# Reshaping a minibinder against a Streptomyces BON domain

The starting design was a 69-residue minibinder that laid a helix and the edge of a β-sheet against its target, a BON domain-containing protein from an unclassified Streptomyces. Every structure and binding outcome here was computed, and none was measured.

Target sequence: MAQGGTDEEIRRQVTDEVLVGALGLSCEAVTVFVRDGVVTLKGRLERRSDIPPAIRSAWRVEGAVGVVNGLTFDVDDCRQDEPRPVGRPVHGPLA

Starting binder: SRIIVILTLRARVKSKEDYYRKARRLGDILFKELELYEKDYIIYEVSIVPSVKDGLLTYRMIMKMIKKN

The two are predicted to dock like this:
């Protein structure tokens, strides 16, 4: 027997209460998957800075035991300078 | 510079009910730890993922962040 009842309720609460109600997002802009209490959010938000609030809000939904970020964004409003190894002496793997 | 931080907590779980309770508690601890990073970093991505193997719950928070000036 699947854990469908609890997972389905979590999915609905994340979609309706958090994404649509609290963040003002269209339910068509973000897809919510839930399996075994782990919420996965996929889709595109306006700004990068909208991602952490969405993740935190999904975590607060009763029954959630994980939140996986699959969200992207149109505008990077958190980046001032690109921190990259453009310096010539730096060679090596970066995370 | 951009960095990735993975915070890990582990706990033994005795039952299904124990798993859900500990998962919520460990996740809450990790979100509290994230607040400490927010003093010096802008956190732009967060994931929090449980896994269980042989009765051991491993709980990971994966953060991507950039240092404030």
């Amino acid at each position: 027997m699947a854990q469908g009842g609890t997972d389905e309720e979590i999915r609905r609460q994340v979609t309706d209460e958090v994404l649509v109600g609290a963040l003002g997002l269209s339910c068509e802009a973000v897809t919510v998957f839930v399996r075994d209490g782990v919420v996965t959010l996929k889709g595109r938000l306006e700004r990068r800075s909208d991602i952490p609030p969405a993740i935190r809000s999904a975590w607060r939904v009763e029954g959630a035991v994980g939140v996986v970020n699959g969200l992207t964004f149109d505008v990077d409003d958190c980046r001032q300078d690109e921190p990259r190894p453009v310096g010539r002496p730096v060679h090596g793997p970066l995370a | 510079s951009r960095i990735i931080v993975i915070l890990t907590l582990r706990a033994r779980v005795k039952s299904k009910e124990d798993y859900y309770r500990k998962a919520r508690r460990l996740g809450d601890i990790l979100f509290k730890e994230l607040e400490l990073y927010e003093k010096d970093y802008i956190i732009y991505e967060v994931s929090i993922v449980p896994s269980v193997k042989d009765g051991l719950l491993t709980y990971r928070m994966i953060m991507k962040m950039i240092k404030k000036n």

The binder's second strand ran alongside the target's strand at Val67 and Asn69, held by hydrogen bonds to the backbone. Its helix covered the target's Arg56, Trp59 and Val65, while its first strand reached toward Asp76 and Arg79. This design served as the current lead until a variant beat it. All changes below were made in the binder.

## D28R/F31M/E38V

In the binder's helix, Asp28 hydrogen-bonded to the target's Trp59, Phe31 rested against Trp59 and Arg56, and Glu38 formed a salt bridge with Arg56. When D28R/F31M/E38V was introduced, predicted binding declined.

The variant could not be placed reliably on the target. Losing both acids and an aromatic ring probably spoiled the match to this patch, though the individual effects could not be separated.

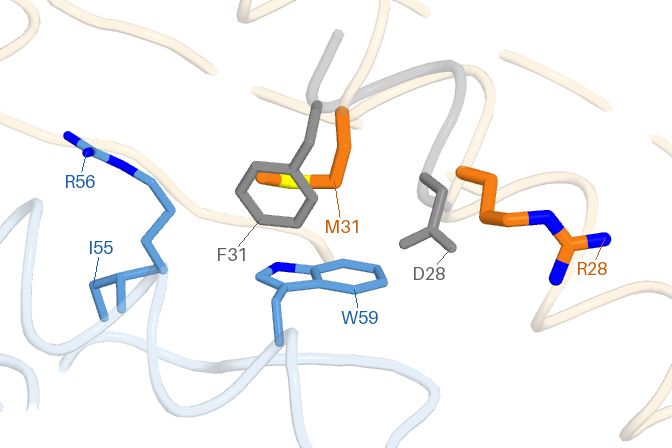
F31M and D28R near the target's Ile55, Arg56 and Trp59, with old side chains in gray, new ones in orange and target residues in blue. In every panel, a dashed line is a polar contact in that particular model; the description keeps to bonds found in a majority of the models.

## R24I

The binder's helical Arg24 lay against the target's Trp59 and hydrogen-bonded to the backbone of Trp59 and Ala64. For R24I, predicted binding was lower.

No dependable binding position emerged. Isoleucine is short, branched and has no side-chain hydrogen-bond donor, so it presumably could not replace arginine's reach to the target backbone.

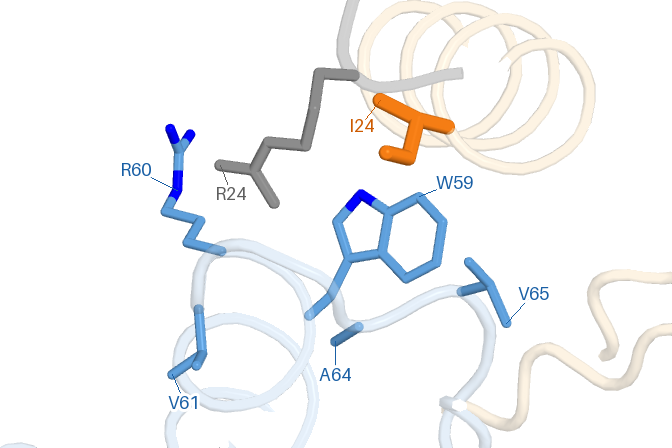
R24I beside the target's Trp59, Arg60, Val61, Ala64 and Val65.

## G27A/E38D

Gly27 of the binder's helix only grazed the target's Trp59, while Glu38 paired with Arg56. With G27A/E38D, the prediction was for looser binding.

The arrangement of the complex became uncertain. An added methyl might have crowded the tryptophan, or the shorter acid might have fallen short of the arginine.

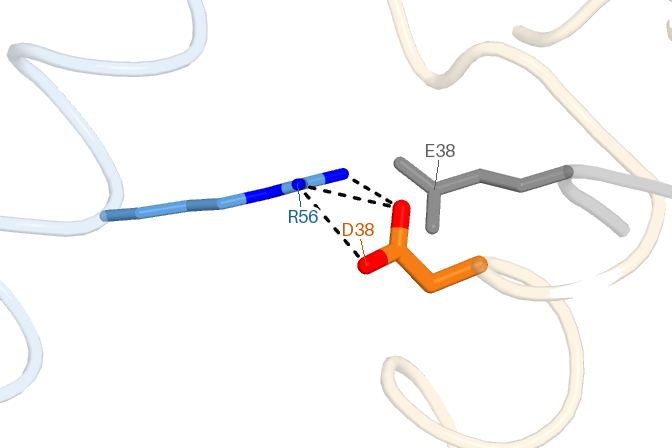
E38D and the target's Arg56.

## S1M

Ser1, at the binder's flexible tip, had no persistent contact with the target. S1M proved a neutral change for predicted binding and was not kept.

Methionine found no lasting partner either. The neighboring Arg2 no longer sat close to the target's Arg79, with no evident benefit.

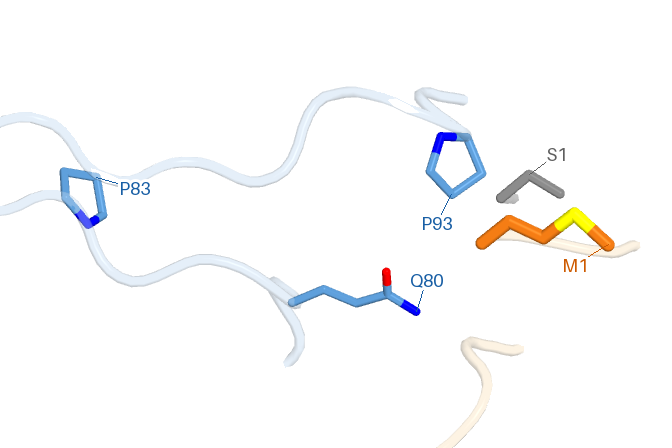
S1M with the target's Gln80, Pro83 and Pro93.

## A23T/E45K/P50A

The binder's helical Ala23 nestled against the target's Val65. On the second strand, Glu45 brushed Asn69 and Leu71, and Pro50 sat against Val38 and Val65. The computed call on A23T/E45K/P50A was worse.

No trustworthy pose resulted. The changes may have disturbed the nonpolar fit around Val65 or brought unwelcome positive charge toward the target's Arg48.

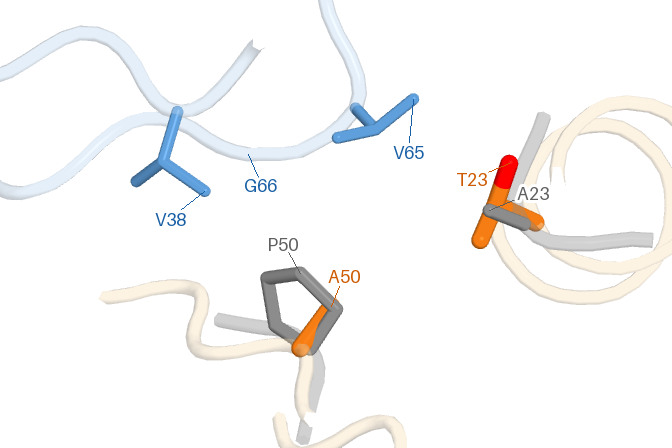
P50A and A23T near the target's Val38, Val65 and Gly66, with the variant laid onto the earlier design's pose.

## R2A/I66T

Arg2, on the binder's first strand, formed a salt bridge with the target's Asp76 and leaned on Arg79, but lay near the like charges of both Arg48 and Arg79. Ile66, on the third strand, skimmed Cys78 and Asp81. R2A/I66T shifted predicted binding favorably and became the current lead.

The binder settled into a different position, with Ala2 making no steady contact and Thr66 lightly touching Cys78. Relief of charge repulsion could have helped, as could a smaller, more polar residue beside the target's loop. Neither change was tested alone.

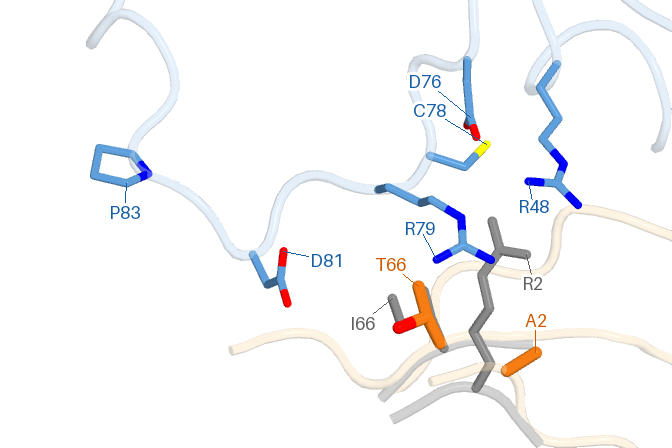
R2A and I66T with the target's Arg48, Asp76, Cys78, Arg79, Asp81 and Pro83.

## I29L/F31K

In the binder's helix, Ile29 had no regular target partner, whereas Phe31 lay across Arg56 and Trp59. When I29L/F31K entered the current lead, predicted binding weakened.

The variant had no well-defined placement. Swapping a ring for a positive charge beside the target's arginine was a plausible cause, although Leu29 may have contributed.

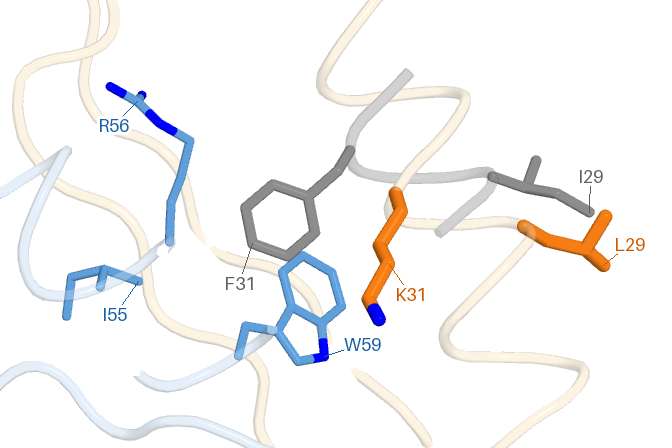
F31K and I29L near the target's Ile55, Arg56 and Trp59.

## F31L

This variant changed only the binder's Phe31, the ring against the target's Arg56 and Trp59. For F31L, computed binding was lower.

The pose was again unreliable. Leucine kept the position hydrophobic, so greasiness alone seemed insufficient. A broad, flat ring probably suited the tryptophan and arginine better, consistent with the earlier methionine and lysine variants.

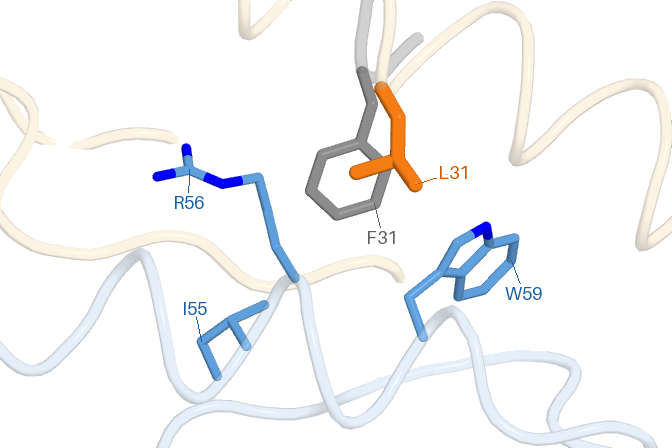
F31L beside the target's Ile55, Arg56 and Trp59.

## R24V/I42V/S47Y

The binder's Arg24 gripped the target's Trp59 and nearby backbone. On the second strand, Ile42 made no sustained contact and Ser47 hydrogen-bonded to the backbone of Asn69. R24V/I42V/S47Y gave much looser predicted binding.

No convincing complex formed in the prediction. Valine likely shared isoleucine's shortcomings at position 24, and a bulky tyrosine may also have obstructed the strand pairing.

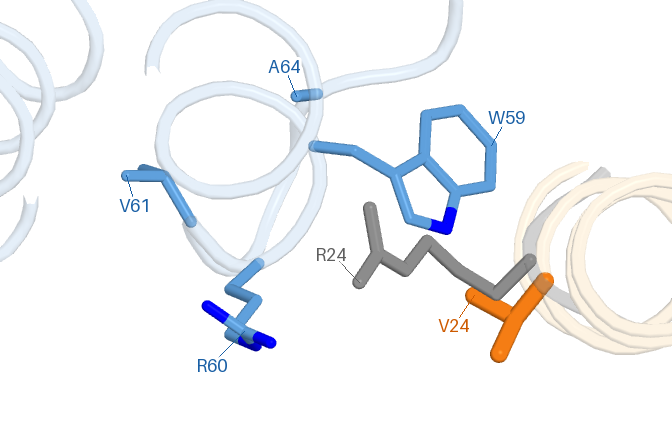
R24V near the target's Trp59, Arg60, Val61 and Ala64, with the variant laid onto the earlier design's pose.

## I48V

Ile48, on the binder's second strand, pressed against the target's Trp59, Gly66 and Val67 and shared a backbone hydrogen bond with Val67. I48V was a large improvement for predicted binding and became the current lead.

Valine kept all those contacts, while the binder's Tyr59 stopped resting on the target's Trp59. The contacts did not explain so large a gain. Possibly, trimming one carbon eased crowding while preserving the branched shape that favors a β-strand.

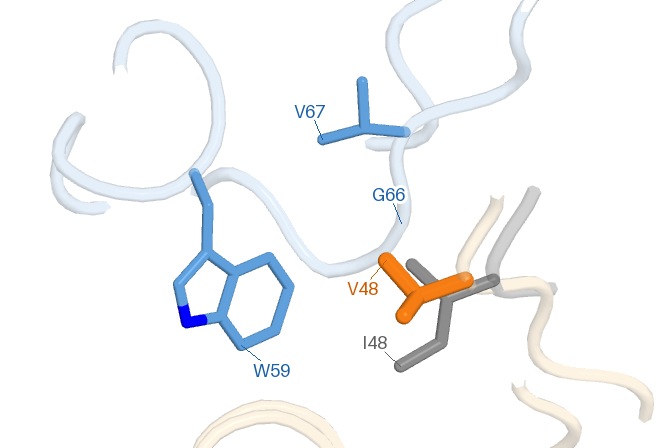
I48V against the target's Trp59, Gly66 and Val67.

## E17K/R24K

The binder's helical Glu17 had no stable target contact. Arg24 lay on Trp59 and hydrogen-bonded to the backbone of Trp59, Val61 and Ala64. For E17K/R24K, the predicted verdict was worse.

Lys24 kept the same partners, Lys17 found none, and the binder's Tyr59 returned to the target's Trp59. The contacts offered no clear explanation. Lysine may have bonded less effectively than arginine's broad guanidinium group, or the charge reversal at position 17 may have mattered.

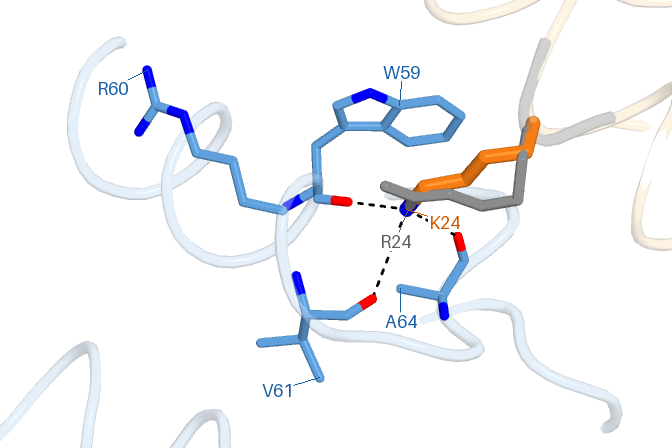
R24K with the target's Trp59, Arg60, Val61 and Ala64.

## A23W/L34E/V49M

In the binder's helix, Ala23 met the target's Val65 and Leu34 glanced off Arg56. Val49, on the second strand, just reached Val68. Placed in the current lead, A23W/L34E/V49M shifted predicted binding sharply for the worse.

The binder's position was left unresolved. Tryptophan may have been too large for alanine's space, which would fit the earlier threonine variant, but both trials included other changes.

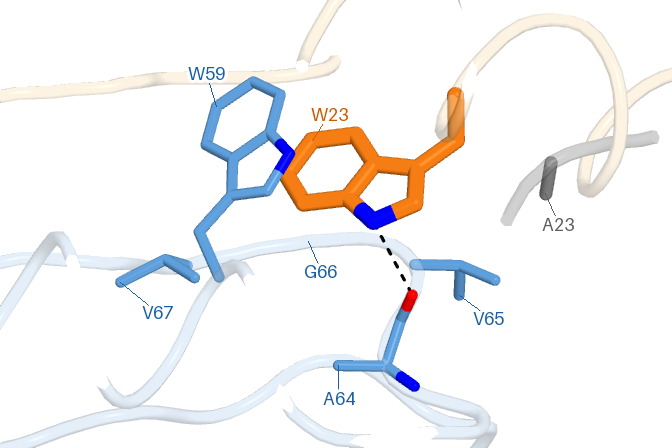
A23W near the target's Trp59, Ala64, Val65, Gly66 and Val67.

## E17Q/V46A/T66S

The binder's Glu17 lacked a steady partner, Val46 on the second strand contacted the target's Ile55, and Thr66 now rested on Gln80. When E17Q/V46A/T66S was introduced, predicted binding fell steeply.

Gln17 remained unengaged, Ala46 scarcely reached Ile55 and Asn69, and Ser66 only grazed Cys78. The binder's Val48 also lost its packing against Trp59, Gly66 and Val67. New contacts from Phe31 to Ile55 and from Tyr59 to Trp59 evidently did not compensate. Shrinking position 46 may have left the interface underfilled, though it was not tested alone.

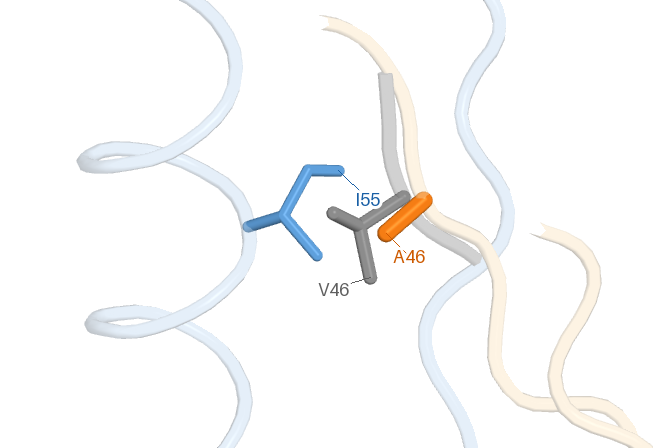
V46A and the target's Ile55.

## A2R/V46L/Y59Q

The binder's Ala2 had no consistent contact, Val46 sat against the target's Ile55, and Tyr59, on the third strand, hydrogen-bonded to the backbone of Val65. For A2R/V46L/Y59Q, predicted binding was higher, making this the current lead.

Arg2 regained its salt bridge to Asp76, along with its proximity to Arg48 and Arg79. Leu46 still met Ile55, and Gln59 preserved the bond to Val65. The binder's Tyr20 gained contact with Asp36 and Pro50 with Gly66, while Val48 lost packing against Gly66 and Val67. Leucine may have filled its space better, or glutamine may have supplied the bond with less bulk.

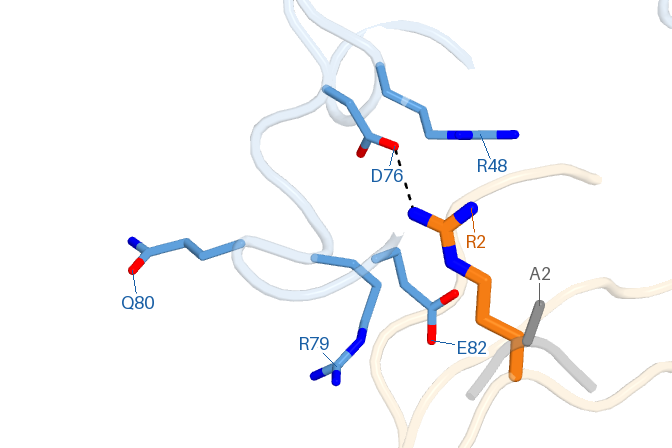
A2R with the target's Arg48, Asp76, Arg79, Gln80 and Glu82.

## E45D

In the current lead, the binder's Glu45 formed a salt bridge with the target's Arg48 and a hydrogen bond with Asn69. With E45D, predicted binding held steady, and the change was not adopted.

The shorter aspartate kept the hydrogen bond but lost the salt bridge, suggesting that this ion pair contributed little.

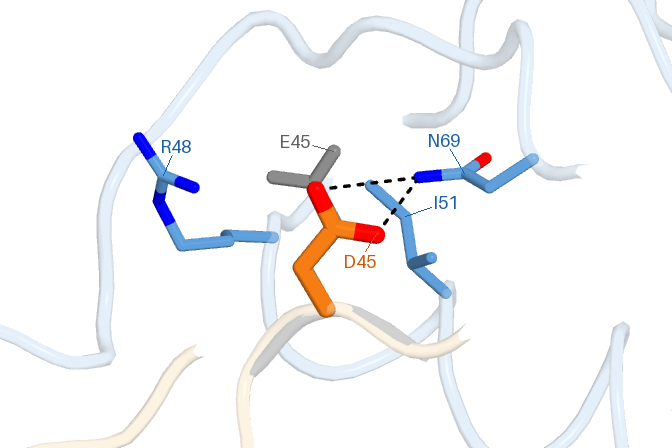
E45D near the target's Arg48, Ile51 and Asn69.

## R2Q

The binder's restored Arg2 paired with the target's Asp76 while lying near Arg48 and Arg79. R2Q was neutral for predicted binding, so the current lead stayed.

Glutamine made only slight contact with Arg48. The lost attraction and lost repulsion may have roughly canceled. This also suggested that restoring Arg2 had not driven the earlier gain.

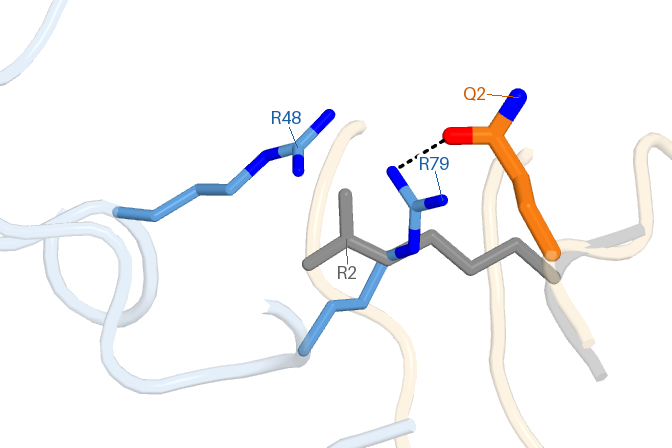
R2Q near the target's Arg48 and Arg79, with the old binder laid onto the new pose.

## The best design

The best design carried V46L/I48V/Y59Q/I66T, with position 2 back at its original arginine. Its interface was modelled with confidence, and its predicted binding was far better than the start's.

Final binder: SRIIVILTLRARVKSKEDYYRKARRLGDILFKELELYEKDYIIYELSVVPSVKDGLLTQRMIMKMTKKN

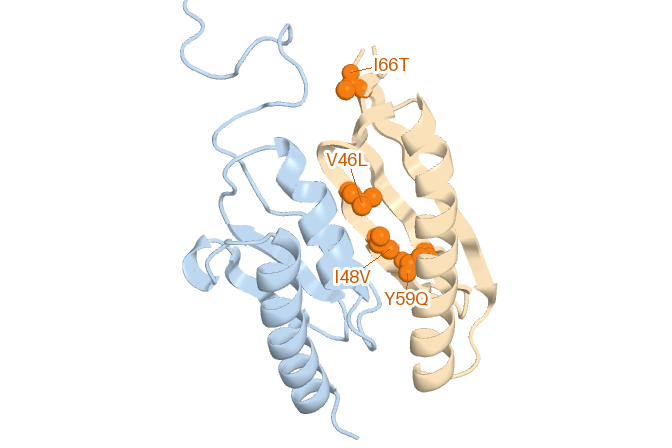
The whole final complex, with the target in pale blue, the binder in pale orange and side chains that differ from the start as orange spheres.

## What this target wants

The predictions favored a helix fitted around the target's Trp59. The clearest needs were arginine at binder position 24, reaching the target backbone, and an aromatic ring at 31, covering Trp59 and Arg56. Asp28 and Glu38 supplied polar partners for those two target residues, though neither was tested alone.

Along the binder's strand, the predictions favored valine over isoleucine at 48, with its backbone bonded to the target's Val67. The best design also had leucine at 46 against Ile55 and a small serine at 47 bonded to Asn69. Around the target's Val65, it used Tyr20, Ala23 and Pro50 for packing and Gln59 for a hydrogen bond. Binder positions 1, 2 and 45 tolerated some substitution, and the salt bridges at 2 and 45 appeared dispensable individually.

The predictions argued against short hydrophobic residues at binder position 24 and nonaromatic replacements at 31. On the weaker evidence of combined changes, they also discouraged added bulk at 23, 27 or 47, a smaller side chain at 46, and new positive charge beside the target's Arg56.